# Shaping a minibinder for a Nocardia phosphopantetheine binding protein

The target is a phosphopantetheine binding protein from Nocardia.

Target sequence: MSDDLDRSITDHIARIWCDVLDLPQVGLADNFFDVGGTPFQLLLVKDRLDTELATSTELVSFFRYTTVAALAEHVYGRTASN

Starting minibinder: SFSGMSPKEMAKELIKLAERAAKGEDLDEILKDAEEIVEEAIKRSGDPEYKRMEDYAWNFALIVKILKGLSEEDKEWVINIMKGLANSALKDL

In silico complex, binder last:
Amino acid sequence: MSDDLDRSITDHIARIWCDVLDLPQVGLADNFFDVGGTPFQLLLVKDRLDTELATSTELVSFFRYTTVAALAEHVYGRTASN
Amino acid sequence: SFSGMSPKEMAKELIKLAERAAKGEDLDEILKDAEEIVEEAIKRSGDPEYKRMEDYAWNFALIVKILKGLSEEDKEWVINIMKGLANSALKDL
Repeated sequence: MSDDLDRSITDHIARIWCDVLDLPQVGLADNFFDVGGTPFQLLLVKDRLDTELATSTELVSFFRYTTVAALAEHVYGRTASN
Repeated sequence: SFSGMSPKEMAKELIKLAERAAKGEDLDEILKDAEEIVEEAIKRSGDPEYKRMEDYAWNFALIVKILKGLSEEDKEWVINIMKGLANSALKDL
């Protein structure tokens, strides 16, 4: 059932956060560092996202936009996949 | 200069380093000091509190390395996280 859902950028980011942080779930408005994320884990998240989405996002964006929702809106919402 | 410090004292030193970074002081000097705190924590890492301090200091040094590669305009966001890390260390220890 869950494997049949259309994935969104928001869902993709949240899943990577859960994997890297070893959390069962994260809220879309939860701050990465407030839920226990470290700077090193943020580098791992960026590497995963760049690889899986074929992007090259500047690291500083992840320090500026610290929630799943903010990343989706400000970083990946403006990425042209074409 | 960091020899003999407790984990809580080391955490307070990280706060001072974050304040120096926020004032625009030389990041190479700040990195050197952060790395010395890592080295001192390693010497006693058999103690769980010193091991936790080592992890905090190591991540702090990582943030300083990231700062060195950023424009002045971009540093603000990373300095805010650096301050948060130092405060977390003080609260934990």

All the structures and binding outcomes here come from computation, and none has been measured.

## Helix 4 and the target's aromatic rings

Under I81T, predicted binding to the target is far better. The binder's Ile81, on helix 4, rests against the target's Phe33 and Phe63, and threonine keeps the same partners. A smaller, more polar side chain may fit more comfortably beside these rings, though the contacts alone don't explain so large a gain. This design becomes the template, the best so far and the base for further substitutions.

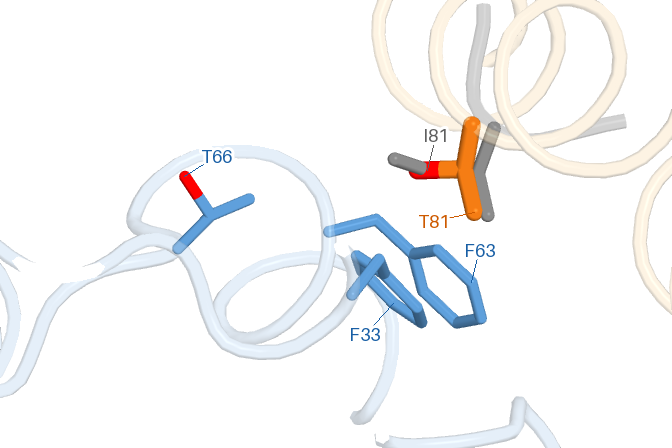
I81T, with the old side chain in gray, the new one in orange, and the target's Phe33, Phe63 and Thr66 in blue. The close-ups each come from a single predicted structure, whose polar contacts are dashed; the text goes by what most predictions agree on, which may be fewer bonds.

## Helix 3 and the loop beyond it

What L62R does, basically, is cut predicted binding sharply. Leu62, on the binder's helix 3, nestles against the target's Pro39, Phe40 and Leu43. With arginine there, the binder cannot be placed reliably on the target, plausibly because this greasy patch offers nothing to offset a buried charge. The template keeps leucine.

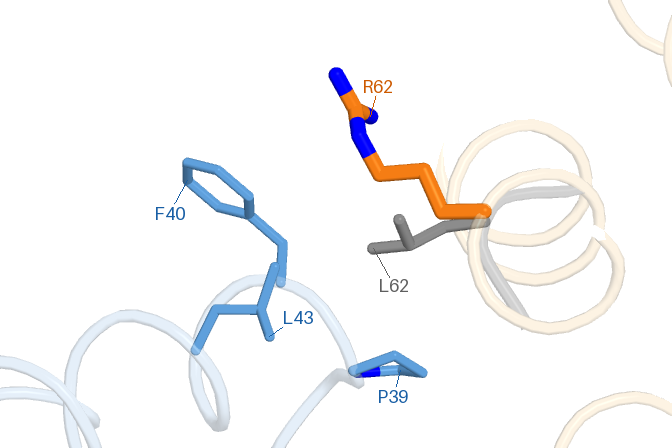
L62R laid onto the template's pose, beside the target's Pro39, Phe40 and Leu43.

The N59H mutant is expected to bind far less avidly than the template. The binder's Asn59 touches the target's Pro39 and hydrogen bonds to the backbone of neighboring Phe40. Histidine's rigid ring may be unable to reproduce that geometry, but the modelled complex is too uncertain to confirm it. Asn59 stays.

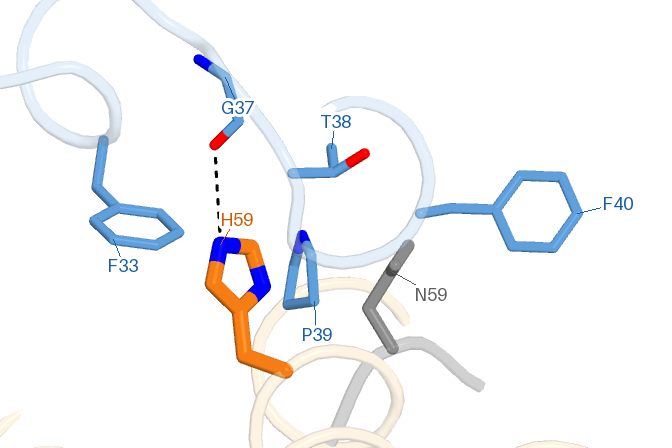
N59H among the target's Phe33, Gly37, Thr38, Pro39 and Phe40.

With I66V, computed binding is worse. Ile66, farther along the binder's helix 3, spans the target's Leu59 and Phe63, while valine, a carbon shorter, reaches only Leu59. Losing the aromatic partner is the likely cost, and isoleucine is retained.

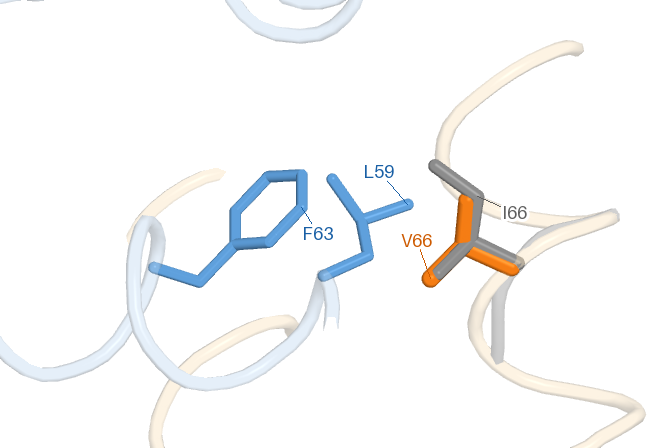
I66V next to the target's Leu59 and Phe63.

The effect of L70F is a large drop in predicted binding. The binder's Leu70 sits in the loop after helix 3 and leans on the target's Val60. Phenylalanine also reaches the target's Leu59 and Phe63, while binder Ile63 picks up target Phe63 and binder Leu85 picks up target Pro39. These added contacts don't explain the loss, a reminder that more contact need not mean a better fit. Leu70 stays.

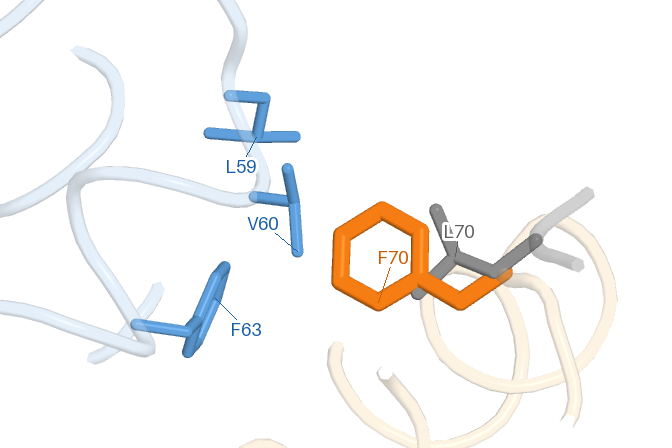
L70F with the target's Leu59, Val60 and Phe63.

## The near end of helix 4

The E76P mutant is predicted to bind more avidly than the template. Neither glutamate nor proline makes lasting contact with the target from this spot early in helix 4, but the binder's adjacent Trp77 now meets the target's Val60. Proline restricts the backbone and is often tolerated near the start of a helix, so it may help position the tryptophan. The template now carries I81T/E76P.

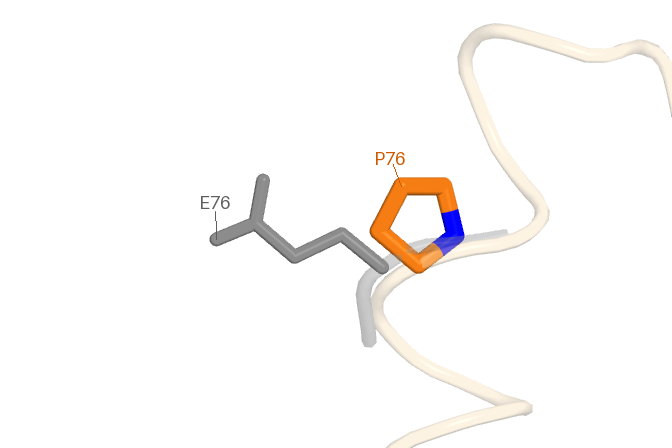
E76P, with no target residue near enough to be drawn.

Under W77D, modelled binding is far worse. In the template, Trp77 spreads its broad ring system over the target's Val60, Phe63 and Arg64. Aspartate keeps only Arg64, forming a salt bridge with it, and the binder's Asp74 pairs with that arginine too. Charge pairing apparently cannot make up for the lost nonpolar packing, so tryptophan remains.

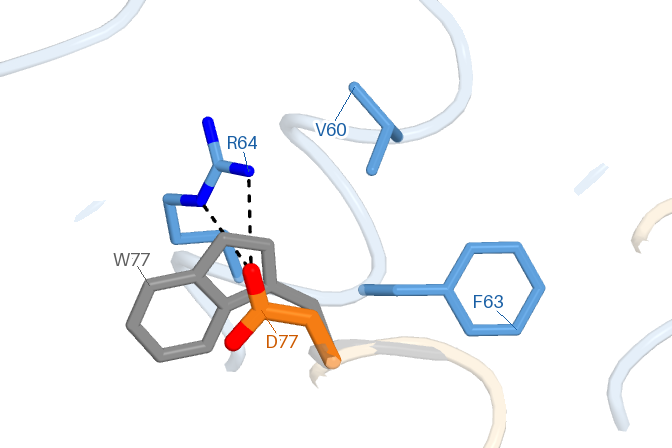
W77D facing the target's Val60, Phe63 and Arg64.

## Around the target's Phe40

What L62P does is weaken predicted binding severely. Leucine's packing against the target's Pro39, Phe40 and Leu43 disappears, and proline finds no stable partner. The binder's Trp58 also leaves target Phe40, and binder Asn59 loses its backbone hydrogen bond, although binder Leu85 gains target Phe33. A proline in the middle of helix 3 probably distorts this whole stretch. The template is unchanged.

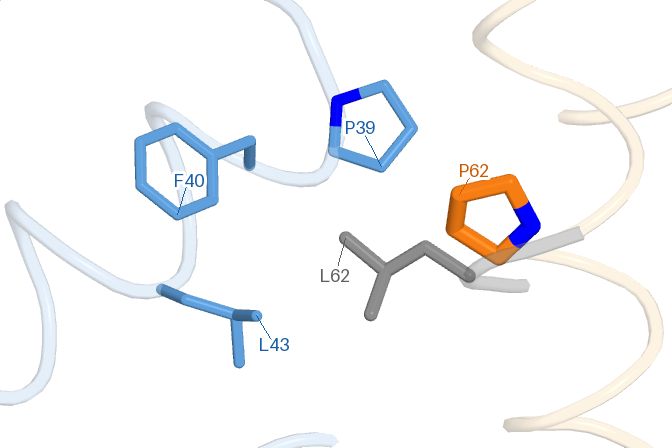
L62P opposite the target's Pro39, Phe40 and Leu43.

The W58F mutant is expected to bind about as well as the template. Either side chain reaches from the binder's helix 3 to the target's Phe40, which suggests that a smaller aromatic ring is enough. With no clear gain, Trp58 stays.

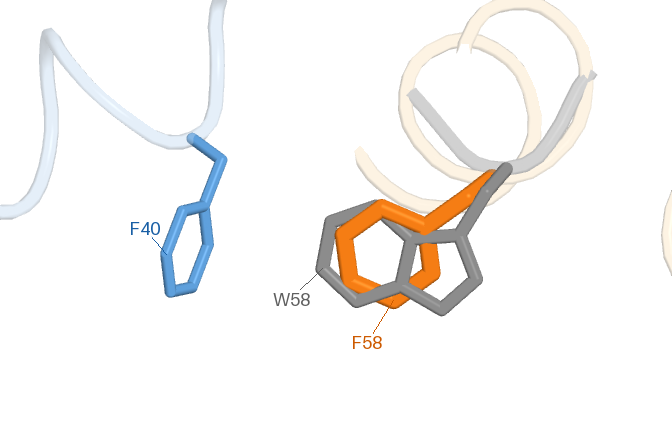
W58F beside the target's Phe40.

## Along the face of helix 4

Under V78W, computed binding falls a long way. The binder's compact Val78 sits against the target's Phe63, and the tryptophan design yields no trustworthy arrangement of the two proteins. There is probably too little room for such a bulky side chain, and valine is kept.

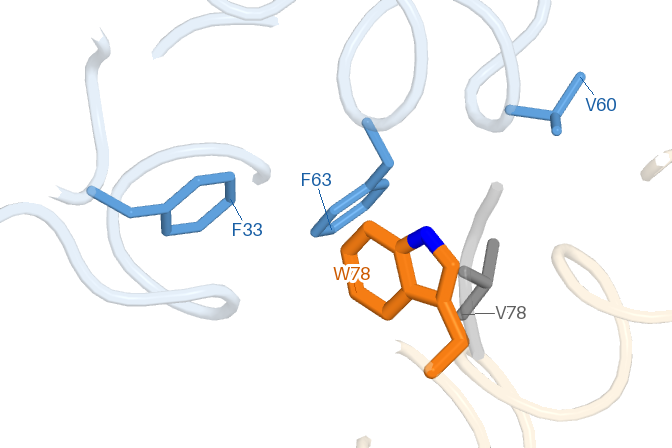
V78W with the target's Phe33, Val60 and Phe63.

L85R basically leaves predicted binding as it was. Leu85, farther down the binder's helix 4, only grazes the target's Pro39, and arginine lies against the target's Phe33 instead. This position seems peripheral enough for a charge to stay in water, unlike binder position 62. The substitution is not carried forward.

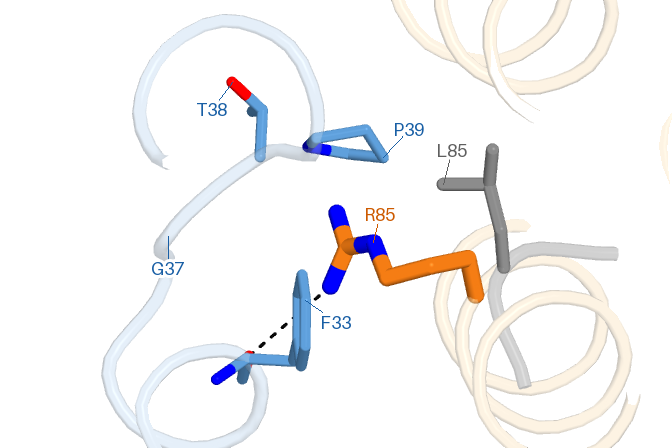
L85R near the target's Phe33, Gly37, Thr38 and Pro39.

The D74S mutant is predicted to bind less avidly than the template. The binder's Asp74, early in helix 4, presses against the target's Val60 but also lies close to the like charge of the target's Glu58. Serine removes that charge yet only brushes Val60, so the lost packing may outweigh any relief from repulsion. Aspartate stays.

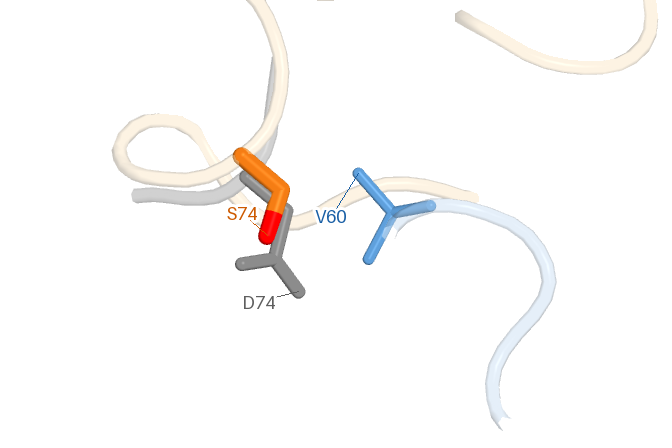
D74S alongside the target's Val60.

With D74Y, modelled binding is far worse. Tyrosine also removes the charge near the target's Glu58, but where aspartate sits against target Val60, this design has no dependable binding geometry to inspect. Taken with serine, the result hints that aspartate's size or charge is useful here. The template again keeps Asp74.

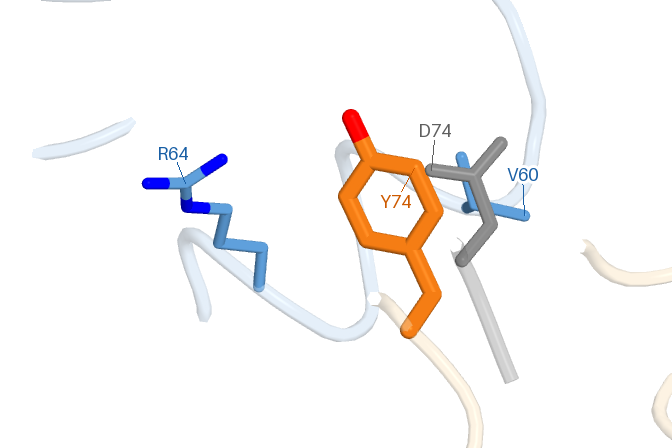
D74Y with the target's Val60 and Arg64.

## Helix 3 against the target's Pro39

What L62F does is leave predicted binding roughly unchanged. Like leucine, phenylalanine covers the target's Pro39, Phe40 and Leu43, though binder Trp77 slips off target Val60. Set against arginine and proline, this suggests that the site needs a hydrophobic residue that suits a helix, with some freedom in shape. Leu62 is retained.

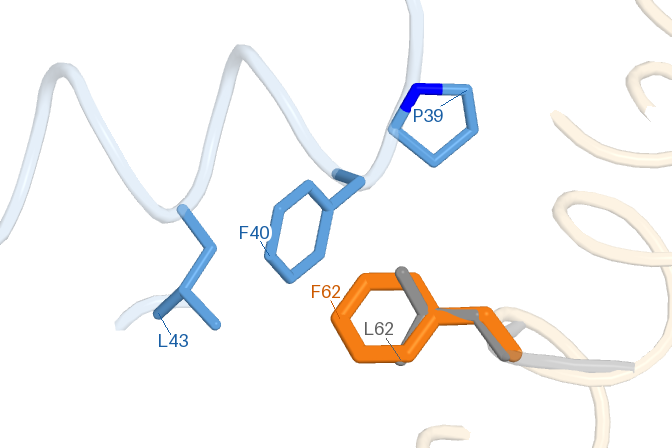
L62F against the target's Pro39, Phe40 and Leu43.

The N59E mutant is expected to bind much as the template does. Glutamate preserves asparagine's contact with the target's Pro39 and its hydrogen bond to the Phe40 backbone. It adds packing against target Thr38 and Phe40, plus a hydrogen bond to Thr38. Meanwhile the binder's Trp58 loses touch with target Phe40, so gains and losses may cancel. Asn59 stays.

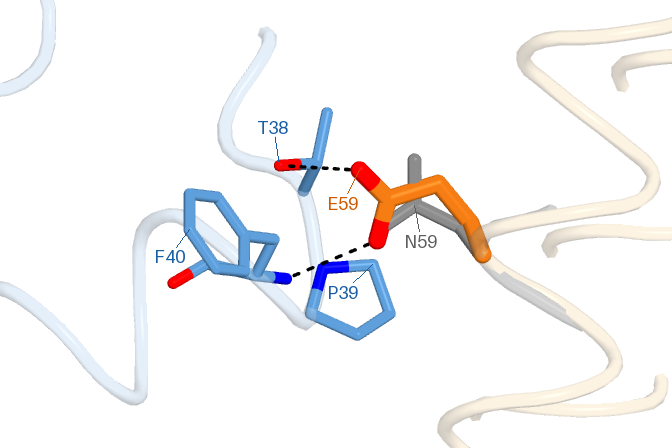
N59E beside the target's Thr38, Pro39 and Phe40.

Under I63L, predicted binding to the target is better. The binder's Ile63 touches only the target's Pro39, whereas leucine also reaches the target's Phe63. The side chains are the same size but branch at different points, and leucine's shape seems better suited to bridging these nonpolar surfaces. The substitution joins the template.

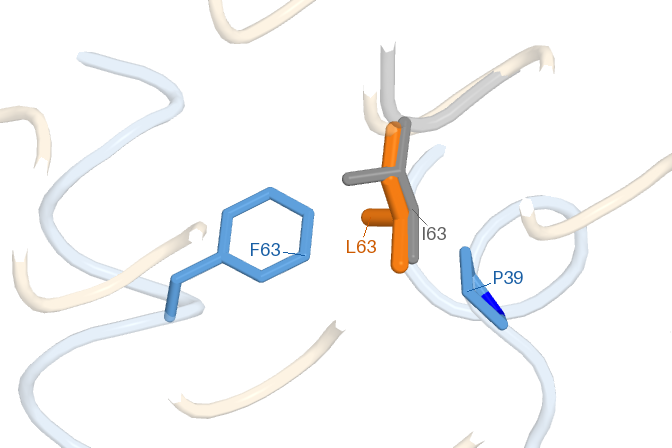
I63L with the target's Pro39 and Phe63.

On this updated template, W58F again leaves computed binding about where it was. Phenylalanine meets the target's Phe40 just as tryptophan does, so the binder's new Leu63 appears not to alter the tolerance at this position. Trp58 is kept.

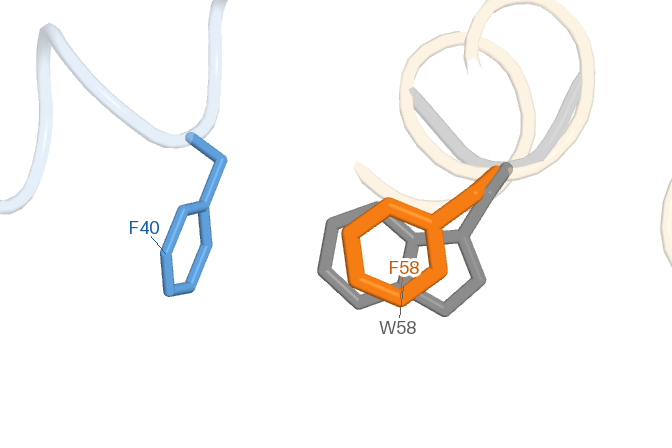
W58F in the updated template, next to the target's Phe40.

## The whole interface

The best design overall is I63L/E76P/I81T. It is predicted to bind far better than the starting minibinder, and its interface is modelled with confidence.

Final sequence: SFSGMSPKEMAKELIKLAERAAKGEDLDEILKDAEEIVEEAIKRSGDPEYKRMEDYAWNFALLVKILKGLSEEDKPWVINTMKGLANSALKDL

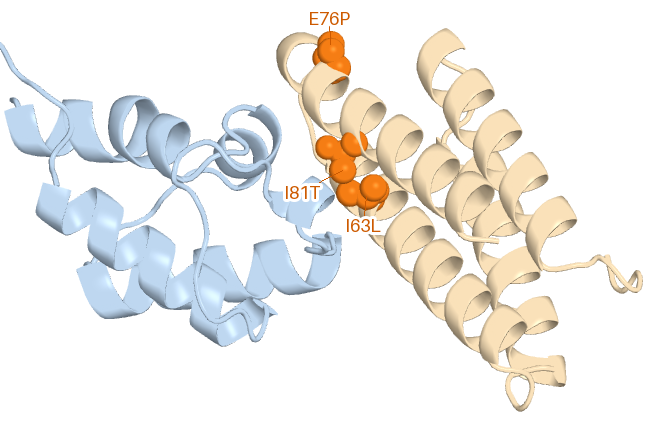
The final complex, with the target in pale blue, the binder in pale orange, and side chains that differ from the start as orange spheres.

The predictions favor a binder that lays closely fitted, mostly nonpolar side chains over the target's Pro39, Phe40 and Leu43, and over its Phe33, Leu59, Val60 and Phe63. On the binder's helix 3, that means tryptophan or phenylalanine at 58, leucine or phenylalanine at 62, and Leu63 and Ile66 to reach the target's Phe63. Binder position 59 suits asparagine or glutamate, which both hydrogen bond to the target's backbone.

In the binder's loop and helix 4, they favor Leu70 and Asp74 against the target's Val60, a broad tryptophan at 77, a compact valine at 78 and a small threonine at 81. Proline at 76 appears to help indirectly, and position 85 accepts leucine or arginine.

The binder substitutions they argue against are arginine or proline at 62, histidine at 59, large aromatics at 70, 74 or 78, and shorter side chains that give up packing at 66, 74 or 77, even when, as at 77, a salt bridge comes in exchange.